Biochemist: The target is gluconokinase from Pseudomonadota: MAKALQLIVMGVSGCGKSTVAEALAKHFGYPYLEGDSYHSIANIDKMRRGQPLNDDDRQGWLETLNSLLKKQTGGVVLSCSALKPLYRTILCDGISNPVFVYLKGDFDTILTRLQTREGHFFQGQAMLQSQFDTLIEPTGNNVITVDIRLSISEIVTQVAKELSKR

The starting binder is a nanobody, numbered sequentially along its chain: QVQLVETGGGLVQAGGSLRLSCATSGFDLEESATGWYRQAPGKERELVASINVLGGTEYADSVKGRFTISRDNAKNTISLEMNSLKPDDTAVYYCNIGNIRRPGETNWGQGTQVTVSS

Predicted complex (target, then binder):
Amino acid sequence: MAKALQLIVMGVSGCGKSTVAEALAKHFGYPYLEGDSYHSIANIDKMRRGQPLNDDDRQGWLETLNSLLKKQTGGVVLSCSALKPLYRTILCDGISNPVFVYLKGDFDTILTRLQTREGHFFQGQAMLQSQFDTLIEPTGNNVITVDIRLSISEIVTQVAKELSKR
Amino acid sequence: QVQLVETGGGLVQAGGSLRLSCATSGFDLEESATGWYRQAPGKERELVASINVLGGTEYADSVKGRFTISRDNAKNTISLEMNSLKPDDTAVYYCNIGNIRRPGETNWGQGTQVTVSS
Repeated sequence: MAKALQLIVMGVSGCGKSTVAEALAKHFGYPYLEGDSYHSIANIDKMRRGQPLNDDDRQGWLETLNSLLKKQTGGVVLSCSALKPLYRTILCDGISNPVFVYLKGDFDTILTRLQTREGHFFQGQAMLQSQFDTLIEPTGNNVITVDIRLSISEIVTQVAKELSKR
Repeated sequence: QVQLVETGGGLVQAGGSLRLSCATSGFDLEESATGWYRQAPGKERELVASINVLGGTEYADSVKGRFTISRDNAKNTISLEMNSLKPDDTAVYYCNIGNIRRPGETNWGQGTQVTVSS
């Protein structure tokens, strides 16, 4: 039988994490977890003020997500920015089959997407720059890197193909 | 519309106890981060207790061990048990909820006054 996988769709804000994660969850018949839904109200308040989260702010959130992953008895797809190796380590503690799907795009491509969305009220450039400054790109055998300029169906096809080789 | 109504405040002697209640409507409490805040005259509103979607709680250092937040999703209520009250706890207390996917949405209620006399 195919092994159950914990797919973590990661990348900076505006790269399409939720859309890709939902599509992957549908493709594999896995439950979908929206990581941003599990932030504390303290973190939400800070982000409402336009302030970036620090490592201490993220610790509790990432541990909450790790607990959710551990509760899954089969596969799962999680959306989570997961920008630093430390964050990825916290997420994967005690997880048997973690795979990161890294949605890679350059700053200008993502900024354009953020600026064209209705209801954009934050200093999107400054927030996005902070995320790129924080990002340490994932590497290794458990990482599938995809270009965000691909369509959703192309991304799902590429990820499924890469996963079938494993 | 999102509505939050705080009740249960009042005048209490130092060392006493109060239980605050927050009636919520117009959103899914089960899927929201929640918290209790307080605002003393001339000060900024501060978060004193929170409970995340999974039931995990956090407290400000000034209230740890004295305050307990709880949530009843079936009744759409958030509660704050306050024990060993001090004059410094005097403030208007507010509840609120948060959803990161709607970061600009906020619906503060009128709050409930807690006054702790020495």

How does it sit?

Structural biologist: The structures are models, so every binding effect is a prediction rather than a measurement. The nanobody covers a largely helical patch. Its CDR1 residue A33 and framework residues Y37 and L47 surround target I41, with Y37 also hydrogen-bonding to target D45. In CDR2, V53 and L54 rest on target Y38. In CDR3, I100 lies against target D36 and M47, R101 forms a salt bridge with target E34, and the backbone at I97 and P103 hydrogen-bonds to target R48.

Biochemist: Binder G98, in CDR3, grazes target I41, I44 and R48. Is G98A predicted to strengthen or weaken binding?

Structural biologist: Predicted to weaken it greatly, leaving no reliable binding pose. The loop may depend on glycine's backbone freedom.

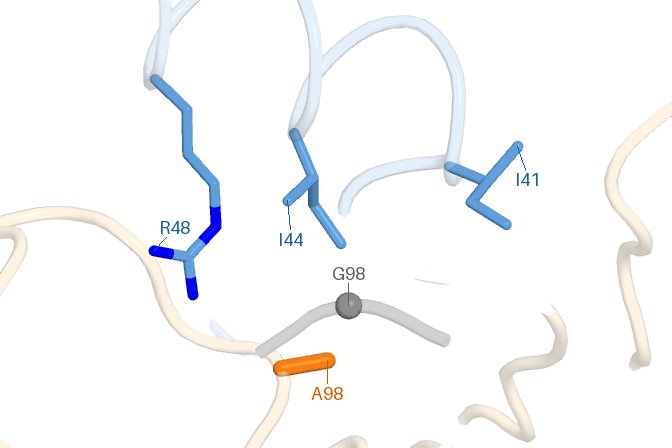
G98A beside target I41, I44 and R48, with the old side chain gray, the new one orange and target residues blue. These views use one predicted model apiece and draw its polar contacts as dashes; some don't hold up in repeat predictions, and the text doesn't count them.

Biochemist: In CDR1, T34 just brushes target I41. How is predicted binding affected by T34A?

Structural biologist: Positively, so T34A enters the parent sequence. Alanine touches I41 just as lightly, so contacts don't explain the gain. Perhaps losing a branched side chain lets the loop settle differently.

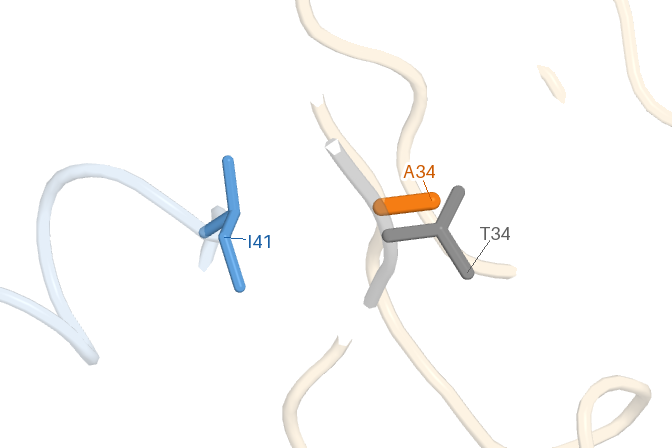
T34A near target I41.

Biochemist: Next door, G35 also has only glancing contact with target I41. Should I expect G35R to boost binding?

Structural biologist: No, expect a steep decline, with no convincing pose. A long, charged side chain probably cannot fit where I41 approaches the nanobody.

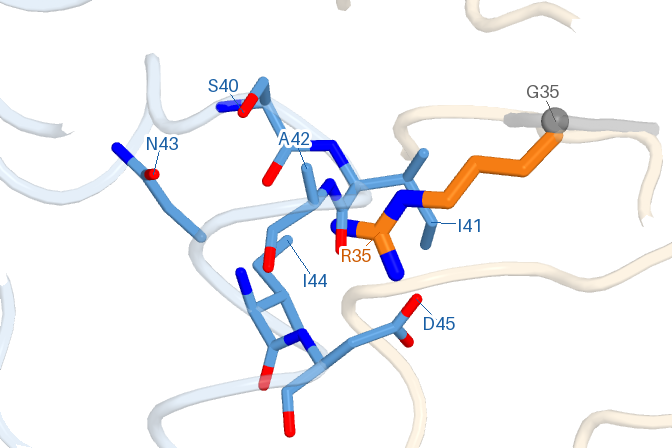
G35R overlaid on the parent's pose, with target residues S40 through D45.

Biochemist: Binder A33 sits against target S40 and I41. Is A33S predicted to strengthen or weaken binding?

Structural biologist: Predicted to weaken it sharply. Serine keeps those contacts and hydrogen-bonds to the backbone of target H39. Binder Y37 gains packing on I41, but binder L54 loses target Y38. The hydroxyl may shift the nanobody at CDR2's expense.

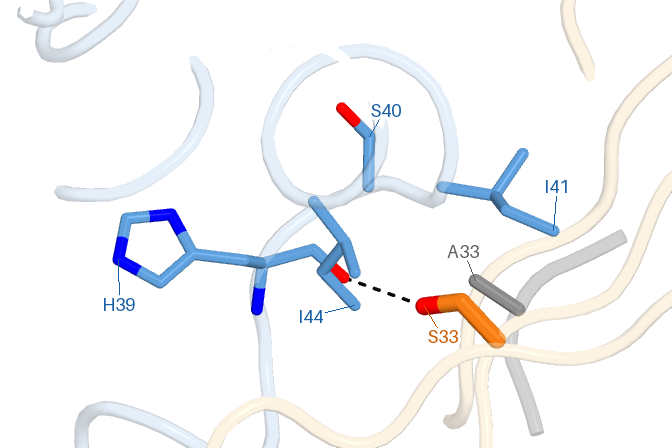
A33S with target H39, S40, I41 and I44.

Biochemist: CDR2's S50 skims target I41. What does S50F do to predicted binding?

Structural biologist: It hurts badly, and no dependable pose emerges. Phenylalanine could suit an isoleucine partner chemically, but there is probably too little room.

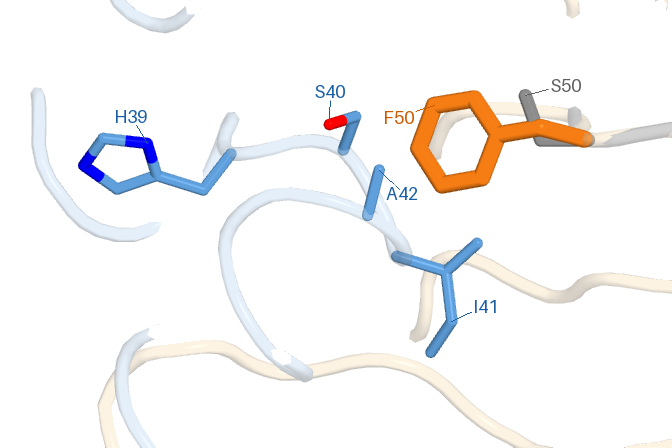
S50F overlaid on the parent's pose, with target H39, S40, I41 and A42.

Biochemist: Should I expect a boost from S50L, which replaces that same serine beside target I41 with leucine?

Structural biologist: No, expect another large decline, again without a settled pose. Even leucine seems too bulky, suggesting that I41 needs this space.

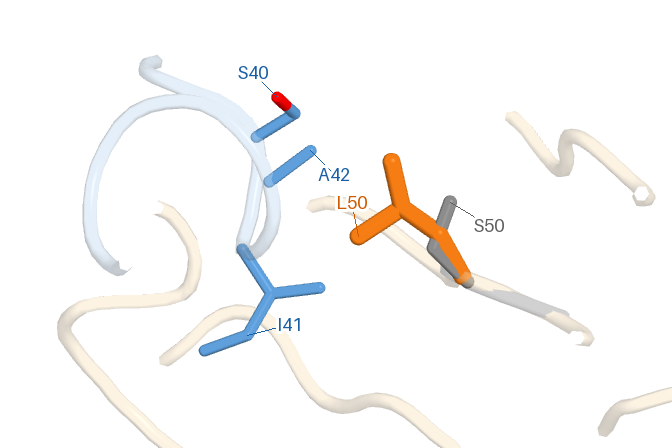
S50L overlaid on the parent's pose, with target S40, I41 and A42.

Biochemist: Now G98S, I100F and T106L together, all in CDR3. G98 grazes target I41, I44 and R48, I100 rests on target D36 and M47, and T106 brushes R48. Is predicted binding stronger or weaker?

Structural biologist: Weaker. S98 packs against I41 and I44 and hydrogen-bonds to R48, F100 and binder P103 reach target F121, and L106 leans on R48. However, binder I97 loses its backbone hydrogen bond to R48. The added contacts may come with a less favorable loop shape, though no single substitution can be blamed.

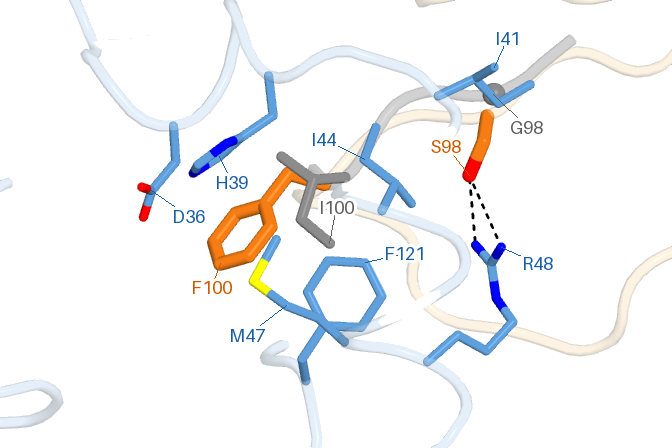
I100F and G98S with target D36, H39, I41, I44, M47, R48 and F121.

Biochemist: How is predicted binding affected by G98I, at that glycine near target I41, I44 and R48?

Structural biologist: Very negatively, with no trustworthy pose. Serine retained a pose in combination, so a side chain is possible here, but every variant lacking this glycine falls behind. Its flexibility probably matters.

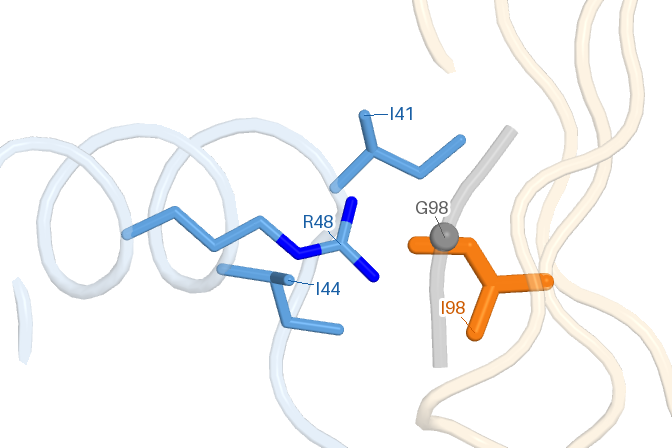
G98I with target I41, I44 and R48.

Biochemist: CDR2's V53 leans on target Y38. Should I expect V53R to boost binding?

Structural biologist: Yes, a boost is likely, and V53R joins the parent sequence. Arginine keeps Y38 and hydrogen-bonds to target S37, plausibly benefiting from a long chain with a polar tip. Binder N52 gains a hydrogen bond to target T64, while binder N99 and R101 settle against target S37 and D36, respectively. Binder I97 loses its bond to R48, so that loss is evidently affordable.

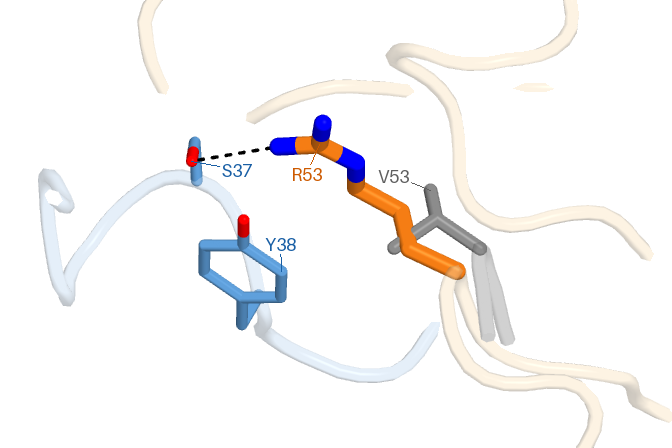
V53R with target S37 and Y38.

Biochemist: So N99, in CDR3, now rests on target S37. Is N99G predicted to strengthen or weaken binding?

Structural biologist: Predicted to weaken it. Glycine only brushes target I44 and R48, and binder R101 loses target D36 and E34, salt bridge included. Gains elsewhere, such as a hydrogen bond from binder T106 to R48, don't compensate. Asparagine may hold the loop so that R101 reaches its partners.

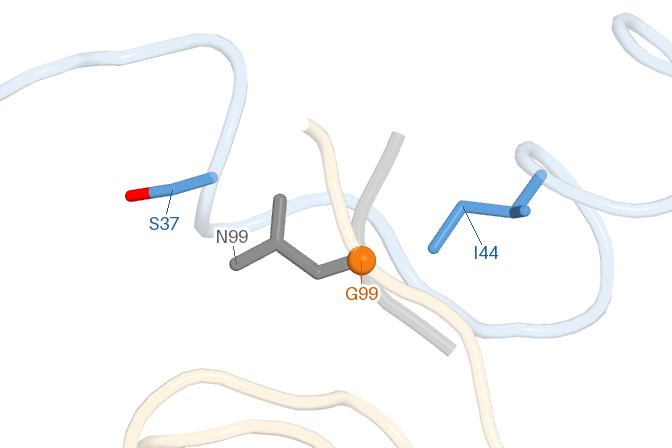
N99G with target S37 and I44.

Biochemist: Take S50R, R53K and N99D together. S50 skims target I41, R53 engages target S37 and Y38, and N99 touches S37. How does predicted binding respond?

Structural biologist: It falls steeply, and no credible pose remains. Crowding by R50 would fit the other results at that position, but the substitutions can't be separated.

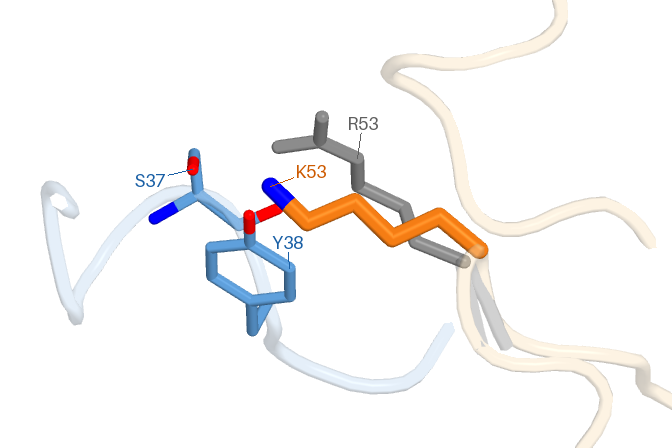
R53K overlaid on the parent's pose, with target S37 and Y38.

Biochemist: Consider L54I, I97V and I100M. L54 contacts target Y38, T64 and L68, I97 lightly touches target I41 and R48, and I100 lies on target D36 and M47. Should I expect a boost?

Structural biologist: Yes, a boost is likely, and all three enter the parent sequence. I54 keeps the same partners, and V97 restores the backbone hydrogen bond to R48. M100 leaves D36 and nestles among target H39, N43, I44 and M47. Flexible methionine may suit that recess, though the credit belongs to the combination.

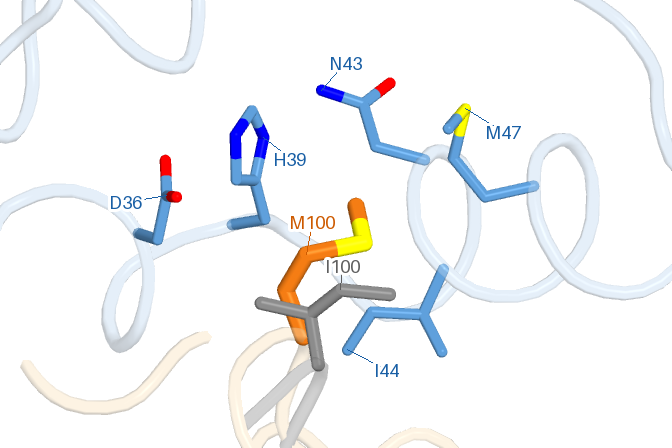
I100M with target D36, H39, N43, I44 and M47.

Biochemist: Binder R101 lies along target E34, D36 and S37, forming the salt bridge with E34. Is R101S predicted to strengthen or weaken binding?

Structural biologist: Neither; predicted binding stays about the same, and the parent sequence keeps arginine. Serine touches the same residues without the salt bridge. Perhaps that charge pair barely repays the cost of shedding water.

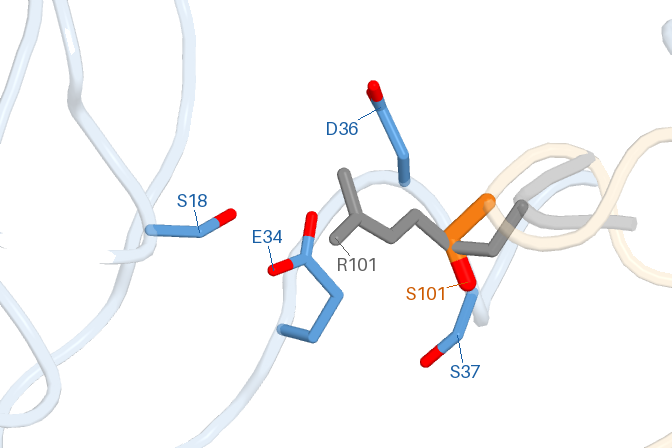
R101S with target S18, E34, D36 and S37.

Biochemist: A33 rests on target S40 and I41, A34 brushes I41, and V97's backbone bonds to target R48. How is predicted binding affected by A33K, A34L and V97I together?

Structural biologist: Very negatively, with no reliable pose. Earlier parents accommodate isoleucine at 97, so I suspect the bulkier CDR1 residues beside I41, though neither is tested alone.

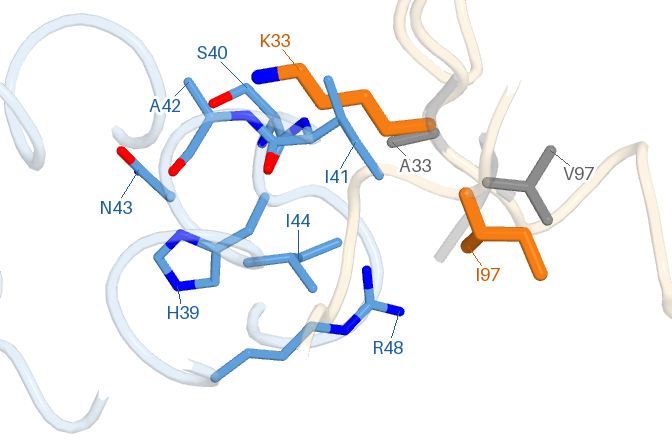
A33K and V97I overlaid on the parent's pose, with target H39 through I44 and R48.

Biochemist: Should I expect I54E, M100I and R101L to boost binding? I54 covers target Y38, T64 and L68, M100 contacts target H39, N43, I44 and M47, and R101 pairs with target E34.

Structural biologist: No, expect a decline. E54 keeps its neighbors and adds a salt bridge to target K71. I100 trades H39 and N43 for target D36, and L101 keeps its packing but cannot pair with E34. A charge against target Y38 and L68, or a poorer fit at 100, could be responsible; the variant doesn't distinguish them.

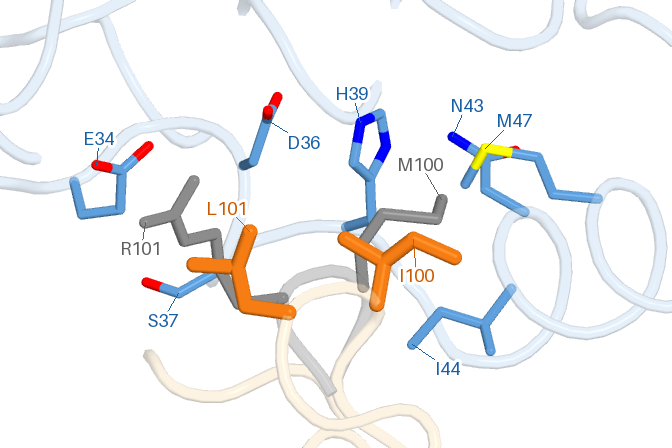
M100I and R101L with target E34, D36, S37, H39, N43, I44 and M47.

Biochemist: CDR3's G104 grazes target R48. Is G104E predicted to strengthen or weaken binding?

Structural biologist: Neither; predicted binding is essentially unchanged, and the parent sequence stands. Binder P103 gains a backbone hydrogen bond to R48, but the glutamate finds no steady partner, probably facing solvent.

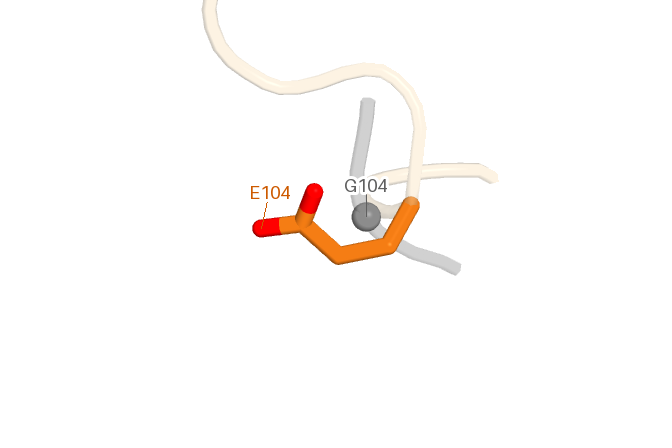
G104E, with no target residue close enough to be drawn.

Biochemist: Which design comes out best overall?

Structural biologist: The one carrying T34A, V53R, L54I, I97V and I100M. It is predicted to bind far better than the starting design, with a confidently modeled interface.

Its sequence is: QVQLVETGGGLVQAGGSLRLSCATSGFDLEESAAGWYRQAPGKERELVASINRIGGTEYADSVKGRFTISRDNAKNTISLEMNSLKPDDTAVYYCNVGNMRRPGETNWGQGTQVTVSS

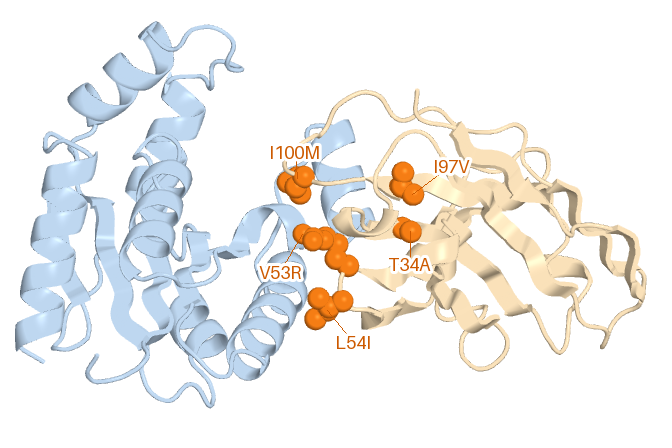
The final complex, with the target pale blue, the binder pale orange and side chains that differ from the start as orange spheres.

Biochemist: What does this target want from a binder?

Structural biologist: The predictions favor room for target I41: alanine at binder 33 and 34, glycine at 35 and 98, and serine at 50. Framework L47 packs against target I41 and A42, while framework Y37 hydrogen-bonds to target D45.

In CDR2, they favor arginine at 53 for target S37 and Y38, and an aliphatic residue at 54 for target Y38, T64 and L68, with N52 bonding to T64. In CDR3, they favor asparagine at 99 against target S37 and, as part of a combination, valine at 97 by target R48 and methionine at 100 among target H39, N43, I44 and M47. Binder 101 tolerates serine, and 104 tolerates glutamate.

Above all, the predictions argue against bulk around target I41, and against assuming that an extra hydrogen bond or salt bridge means tighter binding.